The target is an OmpR/PhoB-type domain-containing protein from Yersiniaceae: MENRLFGFLLDEGIQLDIANKRIMRYQAETPESAMYLRIVTLSDIQLRLLLLLLTNKPGDVILKNDIMMNMLSEDGKELLSSNQKLWYLMKVLRKKLSSIGMEEGFISNAYGVGYFVNAHNVSPIFI

The starting antibody Fv, numbered sequentially along each chain: VH: EVKLQESGPGLVAPSQSLSITCTVSGFSSNVNLVNWVRQPPGKGLEWLGMIVNDESRLYNSALKSRLSISKDNSKSQVFLKMNSLQTDDTARYYCARPNIDGYFVIDAYWGQGTSVTVSS VL: DIELTQSPASLAVSLGQRATISCRASKSLYDEEYNYMFWYQQKPGQPPKLLIYLGSNLYSGVPDRFWGSGSGTDFTLNIHPVEEEDAATYYCQHTLEYQTTFGAGTKLEIK

In silico complex, binder last:
Amino acid sequence: MENRLFGFLLDEGIQLDIANKRIMRYQAETPESAMYLRIVTLSDIQLRLLLLLLTNKPGDVILKNDIMMNMLSEDGKELLSSNQKLWYLMKVLRKKLSSIGMEEGFISNAYGVGYFVNAHNVSPIFI
Amino acid sequence: EVKLQESGPGLVAPSQSLSITCTVSGFSSNVNLVNWVRQPPGKGLEWLGMIVNDESRLYNSALKSRLSISKDNSKSQVFLKMNSLQTDDTARYYCARPNIDGYFVIDAYWGQGTSVTVSS
Amino acid sequence: DIELTQSPASLAVSLGQRATISCRASKSLYDEEYNYMFWYQQKPGQPPKLLIYLGSNLYSGVPDRFWGSGSGTDFTLNIHPVEEEDAATYYCQHTLEYQTTFGAGTKLEIK
Repeated sequence: MENRLFGFLLDEGIQLDIANKRIMRYQAETPESAMYLRIVTLSDIQLRLLLLLLTNKPGDVILKNDIMMNMLSEDGKELLSSNQKLWYLMKVLRKKLSSIGMEEGFISNAYGVGYFVNAHNVSPIFI
Repeated sequence: EVKLQESGPGLVAPSQSLSITCTVSGFSSNVNLVNWVRQPPGKGLEWLGMIVNDESRLYNSALKSRLSISKDNSKSQVFLKMNSLQTDDTARYYCARPNIDGYFVIDAYWGQGTSVTVSS
Repeated sequence: DIELTQSPASLAVSLGQRATISCRASKSLYDEEYNYMFWYQQKPGQPPKLLIYLGSNLYSGVPDRFWGSGSGTDFTLNIHPVEEEDAATYYCQHTLEYQTTFGAGTKLEIK
């Protein structure tokens, strides 16, 4: 059996589930209460952007042009044709991460040049 | 605590090359996003360039032909080289590194700078 | 290149009064929900110290008698009340593009 990448364990106990295109977190209201699962779904392009960021070394900047070049359709056309489209996609992705309790700055802007993951934990999960 | 310290030659003759080292301490990852800024005596600040990551360097377009920035991650050092020095390259040379607040890097950590005089 | 024009080049302000320093950009610095404007204080023989980031956010450890305002092309740094330790040169900086530039500086003196 070969190991398959399920997803990633991230800061704040958040997990990325690649196959089901979702981020999720177990949480309890009190120490005595039952754990419940918070789930936020991602679109295909949101998942693809997040995977691109997570497979880069934490703290290393990915340039905007490199992000857009890695976001090509099957026929080689850019899925993100402008900096403005990248910015909007990033805003939506950040809002989804924040909604499940991710710390501000998990995805950080490097001036006007690019983005990087600023995280204590980015660990692949294999099954 | 993050600290930066520049070291350089002090006095350099015109047409020669300048080499300055920025040593970064108190930082546990690869040295990235280190900026070089200079300040001529009694004048303002001029950005020279930045090491972005292991592969990418960005330079002030007016000076790009004379500048080279490199690093040694194992020593936590960033190097600035400038060729073909002239007297108007006389300045205090700083390195700076960001802190992160919210979604953005901000240039919060500066070295004390090193003085370079270009004189014949 | 984006030019930053600071005014005045120098000013003298009495203790306890308000100092206002202007920075005008040749192009709007508002992009992606943020104003890419920064303010620094520099005293003789010292490196610049960050005061304000992204137009109006006070950097940690900076007294709240400093504040930034403005948007787009017109920005101000305000100091009130002015104290003796505020005698310094103040610089604005943009980071809208990788080729960042600084204003020429404004020297604040206490009269």

All structures and binding changes here are computed predictions, not measurements.

Q: What does heavy-chain V52Y do?

A: The variant is predicted to bind more weakly. The valine rests against target V61, and tyrosine may be too bulky there, though the variant cannot be placed reliably. The starting design remains the template, the design on which new mutations are made.

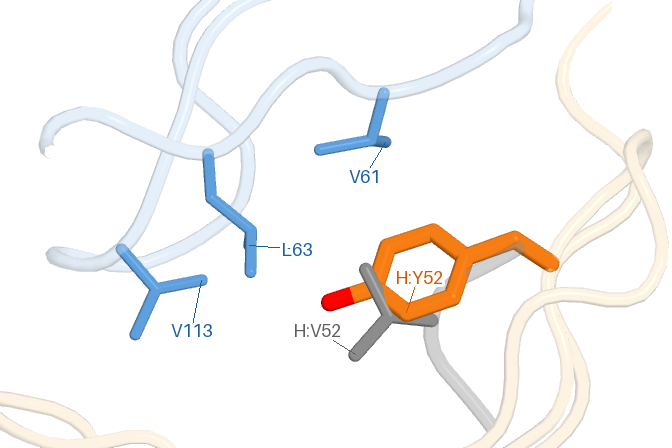
Heavy-chain V52Y, with the old side chain gray, the new one orange and target V61, L63 and V113 blue. In every panel, a dashed line is a polar contact in that particular model; the text counts only contacts that most of the models share.

Q: How does heavy-chain G102I, in CDR-H3, fare?

A: It is computed to be unfavorable. The glycine grazes target E104, G105 and S108. No dependable binding geometry emerges with isoleucine, perhaps because the loop needs glycine's small size or flexibility.

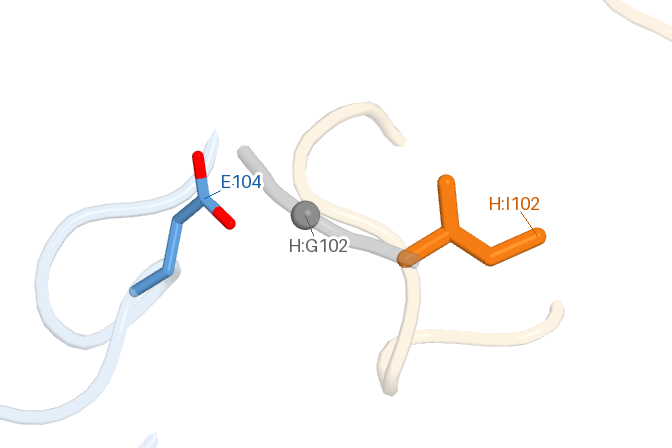
Heavy-chain G102I beside target E104.

Q: What about heavy-chain F104I, in the same loop?

A: Weaker binding is predicted. The phenylalanine lies against target N109, where a flat ring may fit better than a branched side chain. The isoleucine's contacts are uncertain.

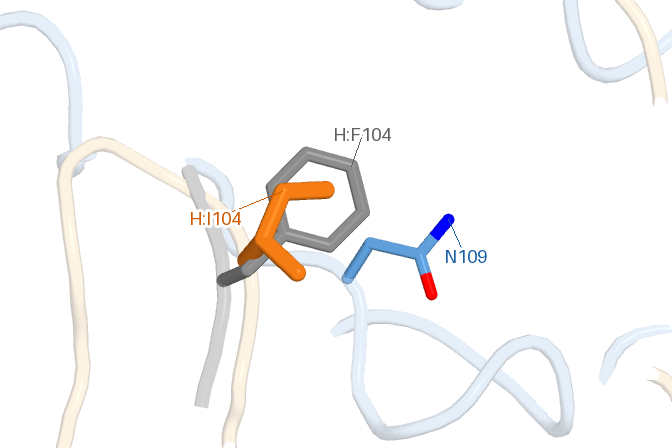
Heavy-chain F104I beside target N109.

Q: What happens when heavy-chain N53F and P98V join light-chain T95Q?

A: The combination is computed to be unfavorable. In the template, heavy-chain N53 hydrogen-bonds to the backbone of target V61, while target Y111 meets light-chain T95 and, faintly, heavy-chain P98. The variant has no trustworthy placement, and no single mutation can be blamed.

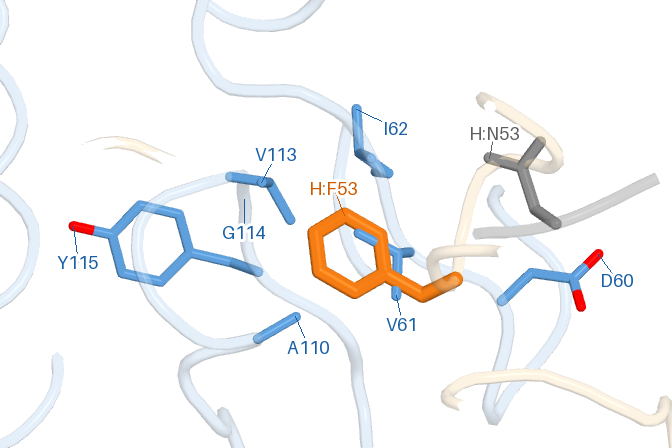
Heavy-chain N53F, laid onto the template's pose, near target D60, V61 and I62.

Q: And heavy-chain I100Y and G102K with light-chain Y98L?

A: This variant is predicted to bind more weakly. Originally, heavy-chain I100 contacts target F116 and light-chain Y98 contacts target V113. Losing the glycine may matter again, but the new contacts are too uncertain to tell. The template is still the starting design.

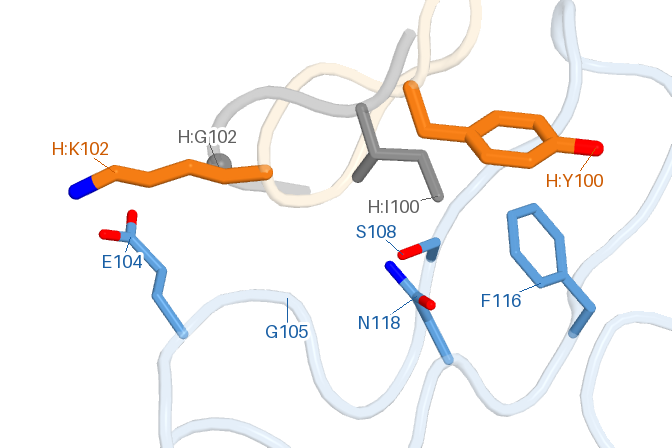
Heavy-chain G102K and I100Y near target E104, S108 and F116.

Q: What comes of heavy-chain S56D and Y103R with light-chain T100F?

A: The variant is predicted to bind far more tightly and becomes the template. Light-chain F100 reaches target Y111 and V113, where threonine had no lasting contact. Light-chain Y36 also settles against target Y111 and G112, and light-chain T95 gains a hydrogen bond to the Y111 backbone.

Heavy-chain D56 meets target L63 more fully than serine did. Heavy-chain R103 keeps the tyrosine's contacts with target R94 and E104 and its backbone hydrogen bond to N109. Better enclosure of Y111 plausibly outweighs placing like charges near target D66 and R94, but the mutations' contributions cannot be separated.

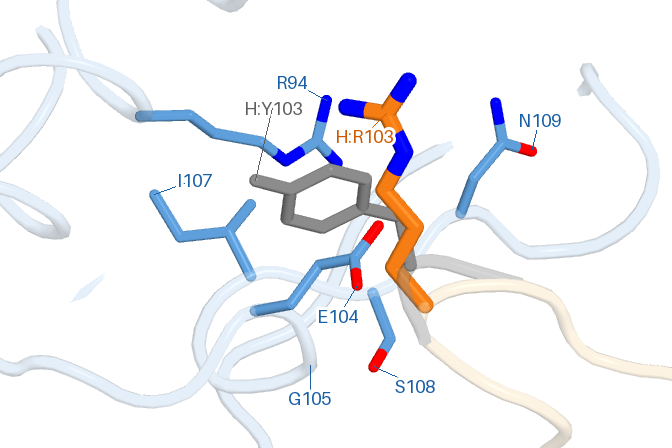
Heavy-chain Y103R among target R94, E104 and N109.

Q: How does light-chain E33I, in CDR-L1, compare?

A: Predicted binding is about the same, so the template stays. Isoleucine keeps the contact with target W87 but gives up the salt bridge to K91, suggesting that this bridge is dispensable or offset by shifts elsewhere.

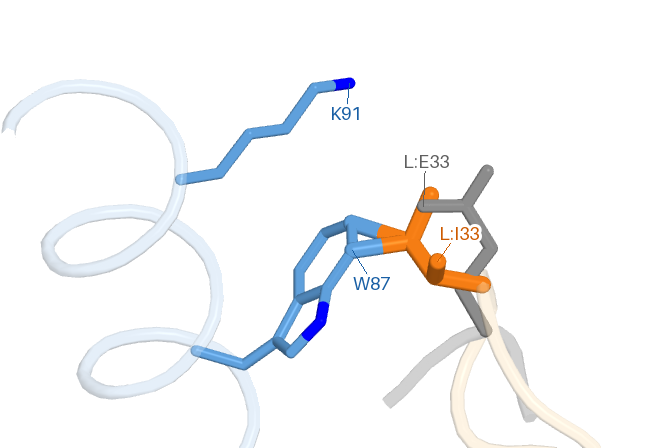
Light-chain E33I beside target W87 and K91.

Q: What does heavy-chain L33I do in CDR-H1?

A: It is computed to be favorable and is carried forward. The template's leucine contacts target V61, whereas isoleucine touches both V61 and Y111. Nearby, heavy-chain V31 gains contact with target F116, heavy-chain N32 hydrogen-bonds to the backbone of target P58, and heavy-chain N30 switches its hydrogen bond from target D60 to N118. Branching closer to the backbone may seat the whole loop better.

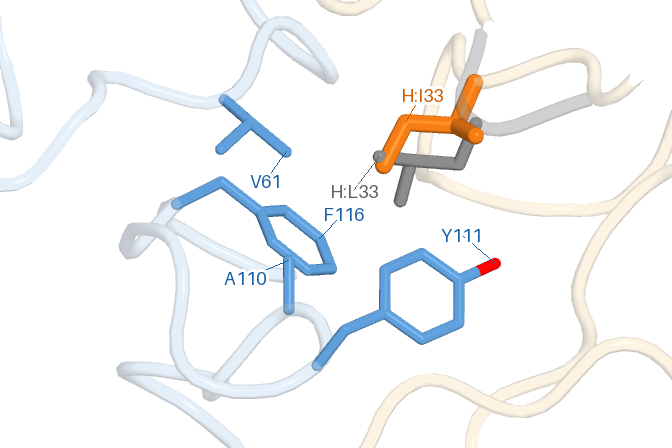
Heavy-chain L33I among target V61, A110, Y111 and F116.

Q: What about heavy-chain I100M?

A: The variant is predicted to bind more weakly and is set aside. Isoleucine touches target F116 and N118, while methionine keeps only F116. The hydrogen bond to target P58 and a salt bridge to target K64 also disappear. A compact, branched side chain may suit this spot better than a flexible one.

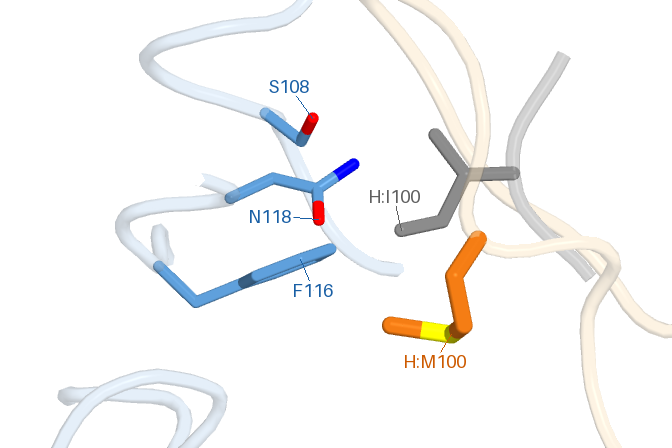
Heavy-chain I100M near target S108, F116 and N118.

Q: How does heavy-chain N30I fare?

A: It is computed to be roughly neutral and is not kept. A hydrogen bond to target N118 becomes a packing contact with the same residue, apparently an even trade.

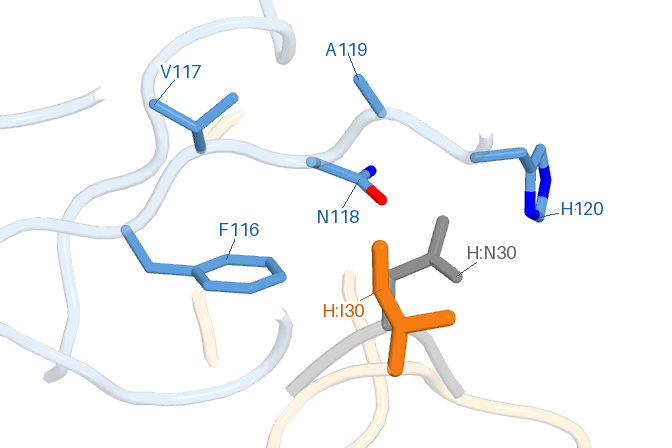
Heavy-chain N30I near target F116, N118 and H120.

Q: What happens with heavy-chain N53S and light-chain L96V?

A: Tighter binding is predicted, and both enter the template. Serine stays against target D60 but lacks the asparagine's hydrogen bond to the V61 backbone. Heavy-chain V52 now makes a backbone-to-backbone bond there, perhaps because its smaller neighbor lets the chains approach. Light-chain position 96 has no consistent target contact with either side chain, though an indirect contribution remains possible.

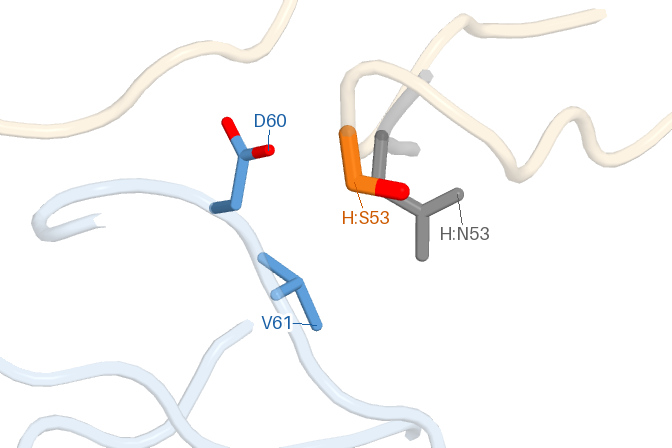
Heavy-chain N53S beside target D60 and V61.

Q: What follows from heavy-chain I33F, F104L and I106A together?

A: The variant is predicted to bind far more weakly and is dropped. Heavy-chain F33 trades target Y111 for F116, and neighboring N32 loses its hydrogen bonds to target P58 and G59, as though the ring displaces CDR-H1. Heavy-chain L104 only brushes target N109, which the phenylalanine lay against, while position 106 remains at the fringe of target Y111. Any of the three mutations may contribute.

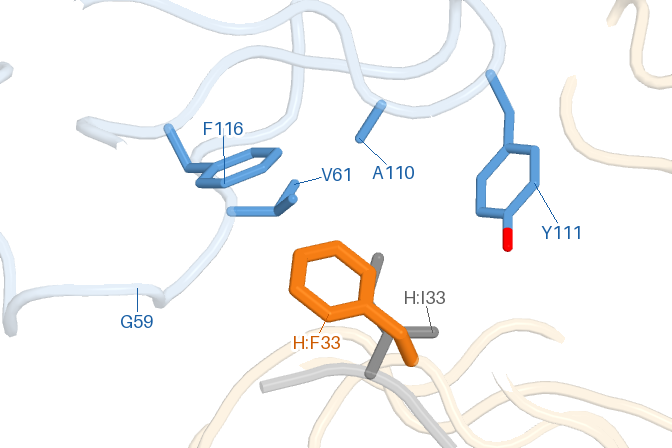
Heavy-chain I33F among target G59, V61, Y111 and F116.

Q: What does light-chain Y30F do?

A: Predicted binding is essentially unchanged, and the template stands. Neither ring engages the target steadily, which probably explains why the hydroxyl matters little.

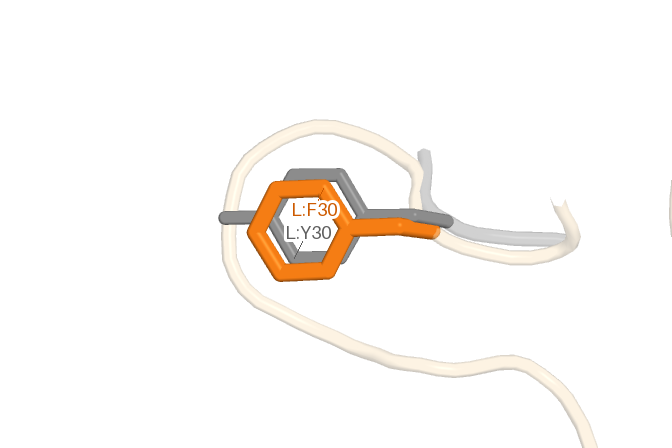
Light-chain Y30F, with no target residue close enough to draw.

Q: How about heavy-chain E55R with light-chain E97S and Y98D?

A: The set is computed to be about neutral and is not adopted. Light-chain Y98 contacts target L63, N65 and V113 and hydrogen-bonds to N65, whereas aspartate merely skims V113. Heavy-chain R55 gains a faint contact with target D66, and light-chain position 97 stays unengaged. Elsewhere, heavy-chain D54 and L58 gain packing against target K57 and V113, respectively. The contacts do not clearly explain why losing the tyrosine costs so little.

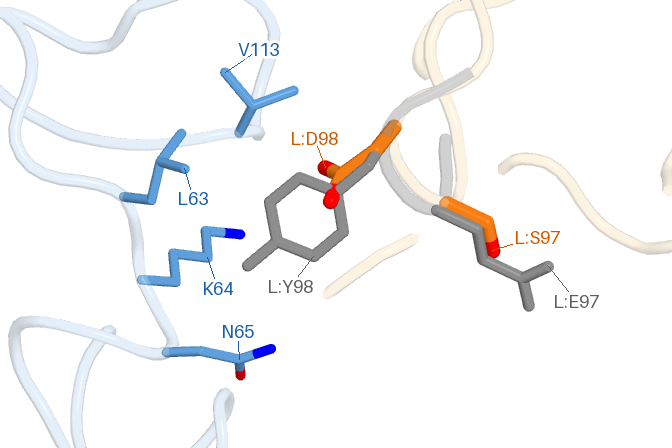
Light-chain Y98D and E97S near target L63, K64, N65 and V113.

The best design carries heavy-chain L33I, N53S, S56D and Y103R with light-chain L96V and T100F, and is predicted to bind far more tightly than the start.

Its sequence: VH: EVKLQESGPGLVAPSQSLSITCTVSGFSSNVNIVNWVRQPPGKGLEWLGMIVSDEDRLYNSALKSRLSISKDNSKSQVFLKMNSLQTDDTARYYCARPNIDGRFVIDAYWGQGTSVTVSS VL: DIELTQSPASLAVSLGQRATISCRASKSLYDEEYNYMFWYQQKPGQPPKLLIYLGSNLYSGVPDRFWGSGSGTDFTLNIHPVEEEDAATYYCQHTVEYQFTFGAGTKLEIK

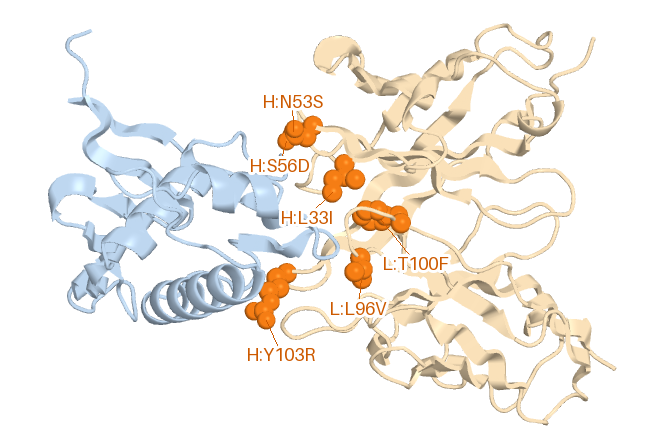
The final complex, with the target pale blue, the binder pale orange and the mutated side chains as orange spheres.

The predictions favor a binder that surrounds target Y111 and nearby V61, V113 and F116 with nonpolar and aromatic side chains. Heavy-chain I33, V52, I100 and V105 supply compact, branched ones, and light-chain Y36 and F100 supply rings. Hydrogen bonds frame this patch: heavy-chain D107 and light-chain T95 reach target Y111, while the backbones of heavy-chain N32, V52, and R103 with V105 pair with target G59, V61 and N109, respectively.

On the heavy chain, the predictions also favor glycine at 102, phenylalanine at 104 and, less certainly, a small residue at 53. They disfavor tyrosine at 52, methionine at 100 and isoleucine at 102 or 104, with phenylalanine at 33 or 53 suspect only from combined mutations. Heavy-chain position 30 and light-chain positions 30 and 33 appear more forgiving.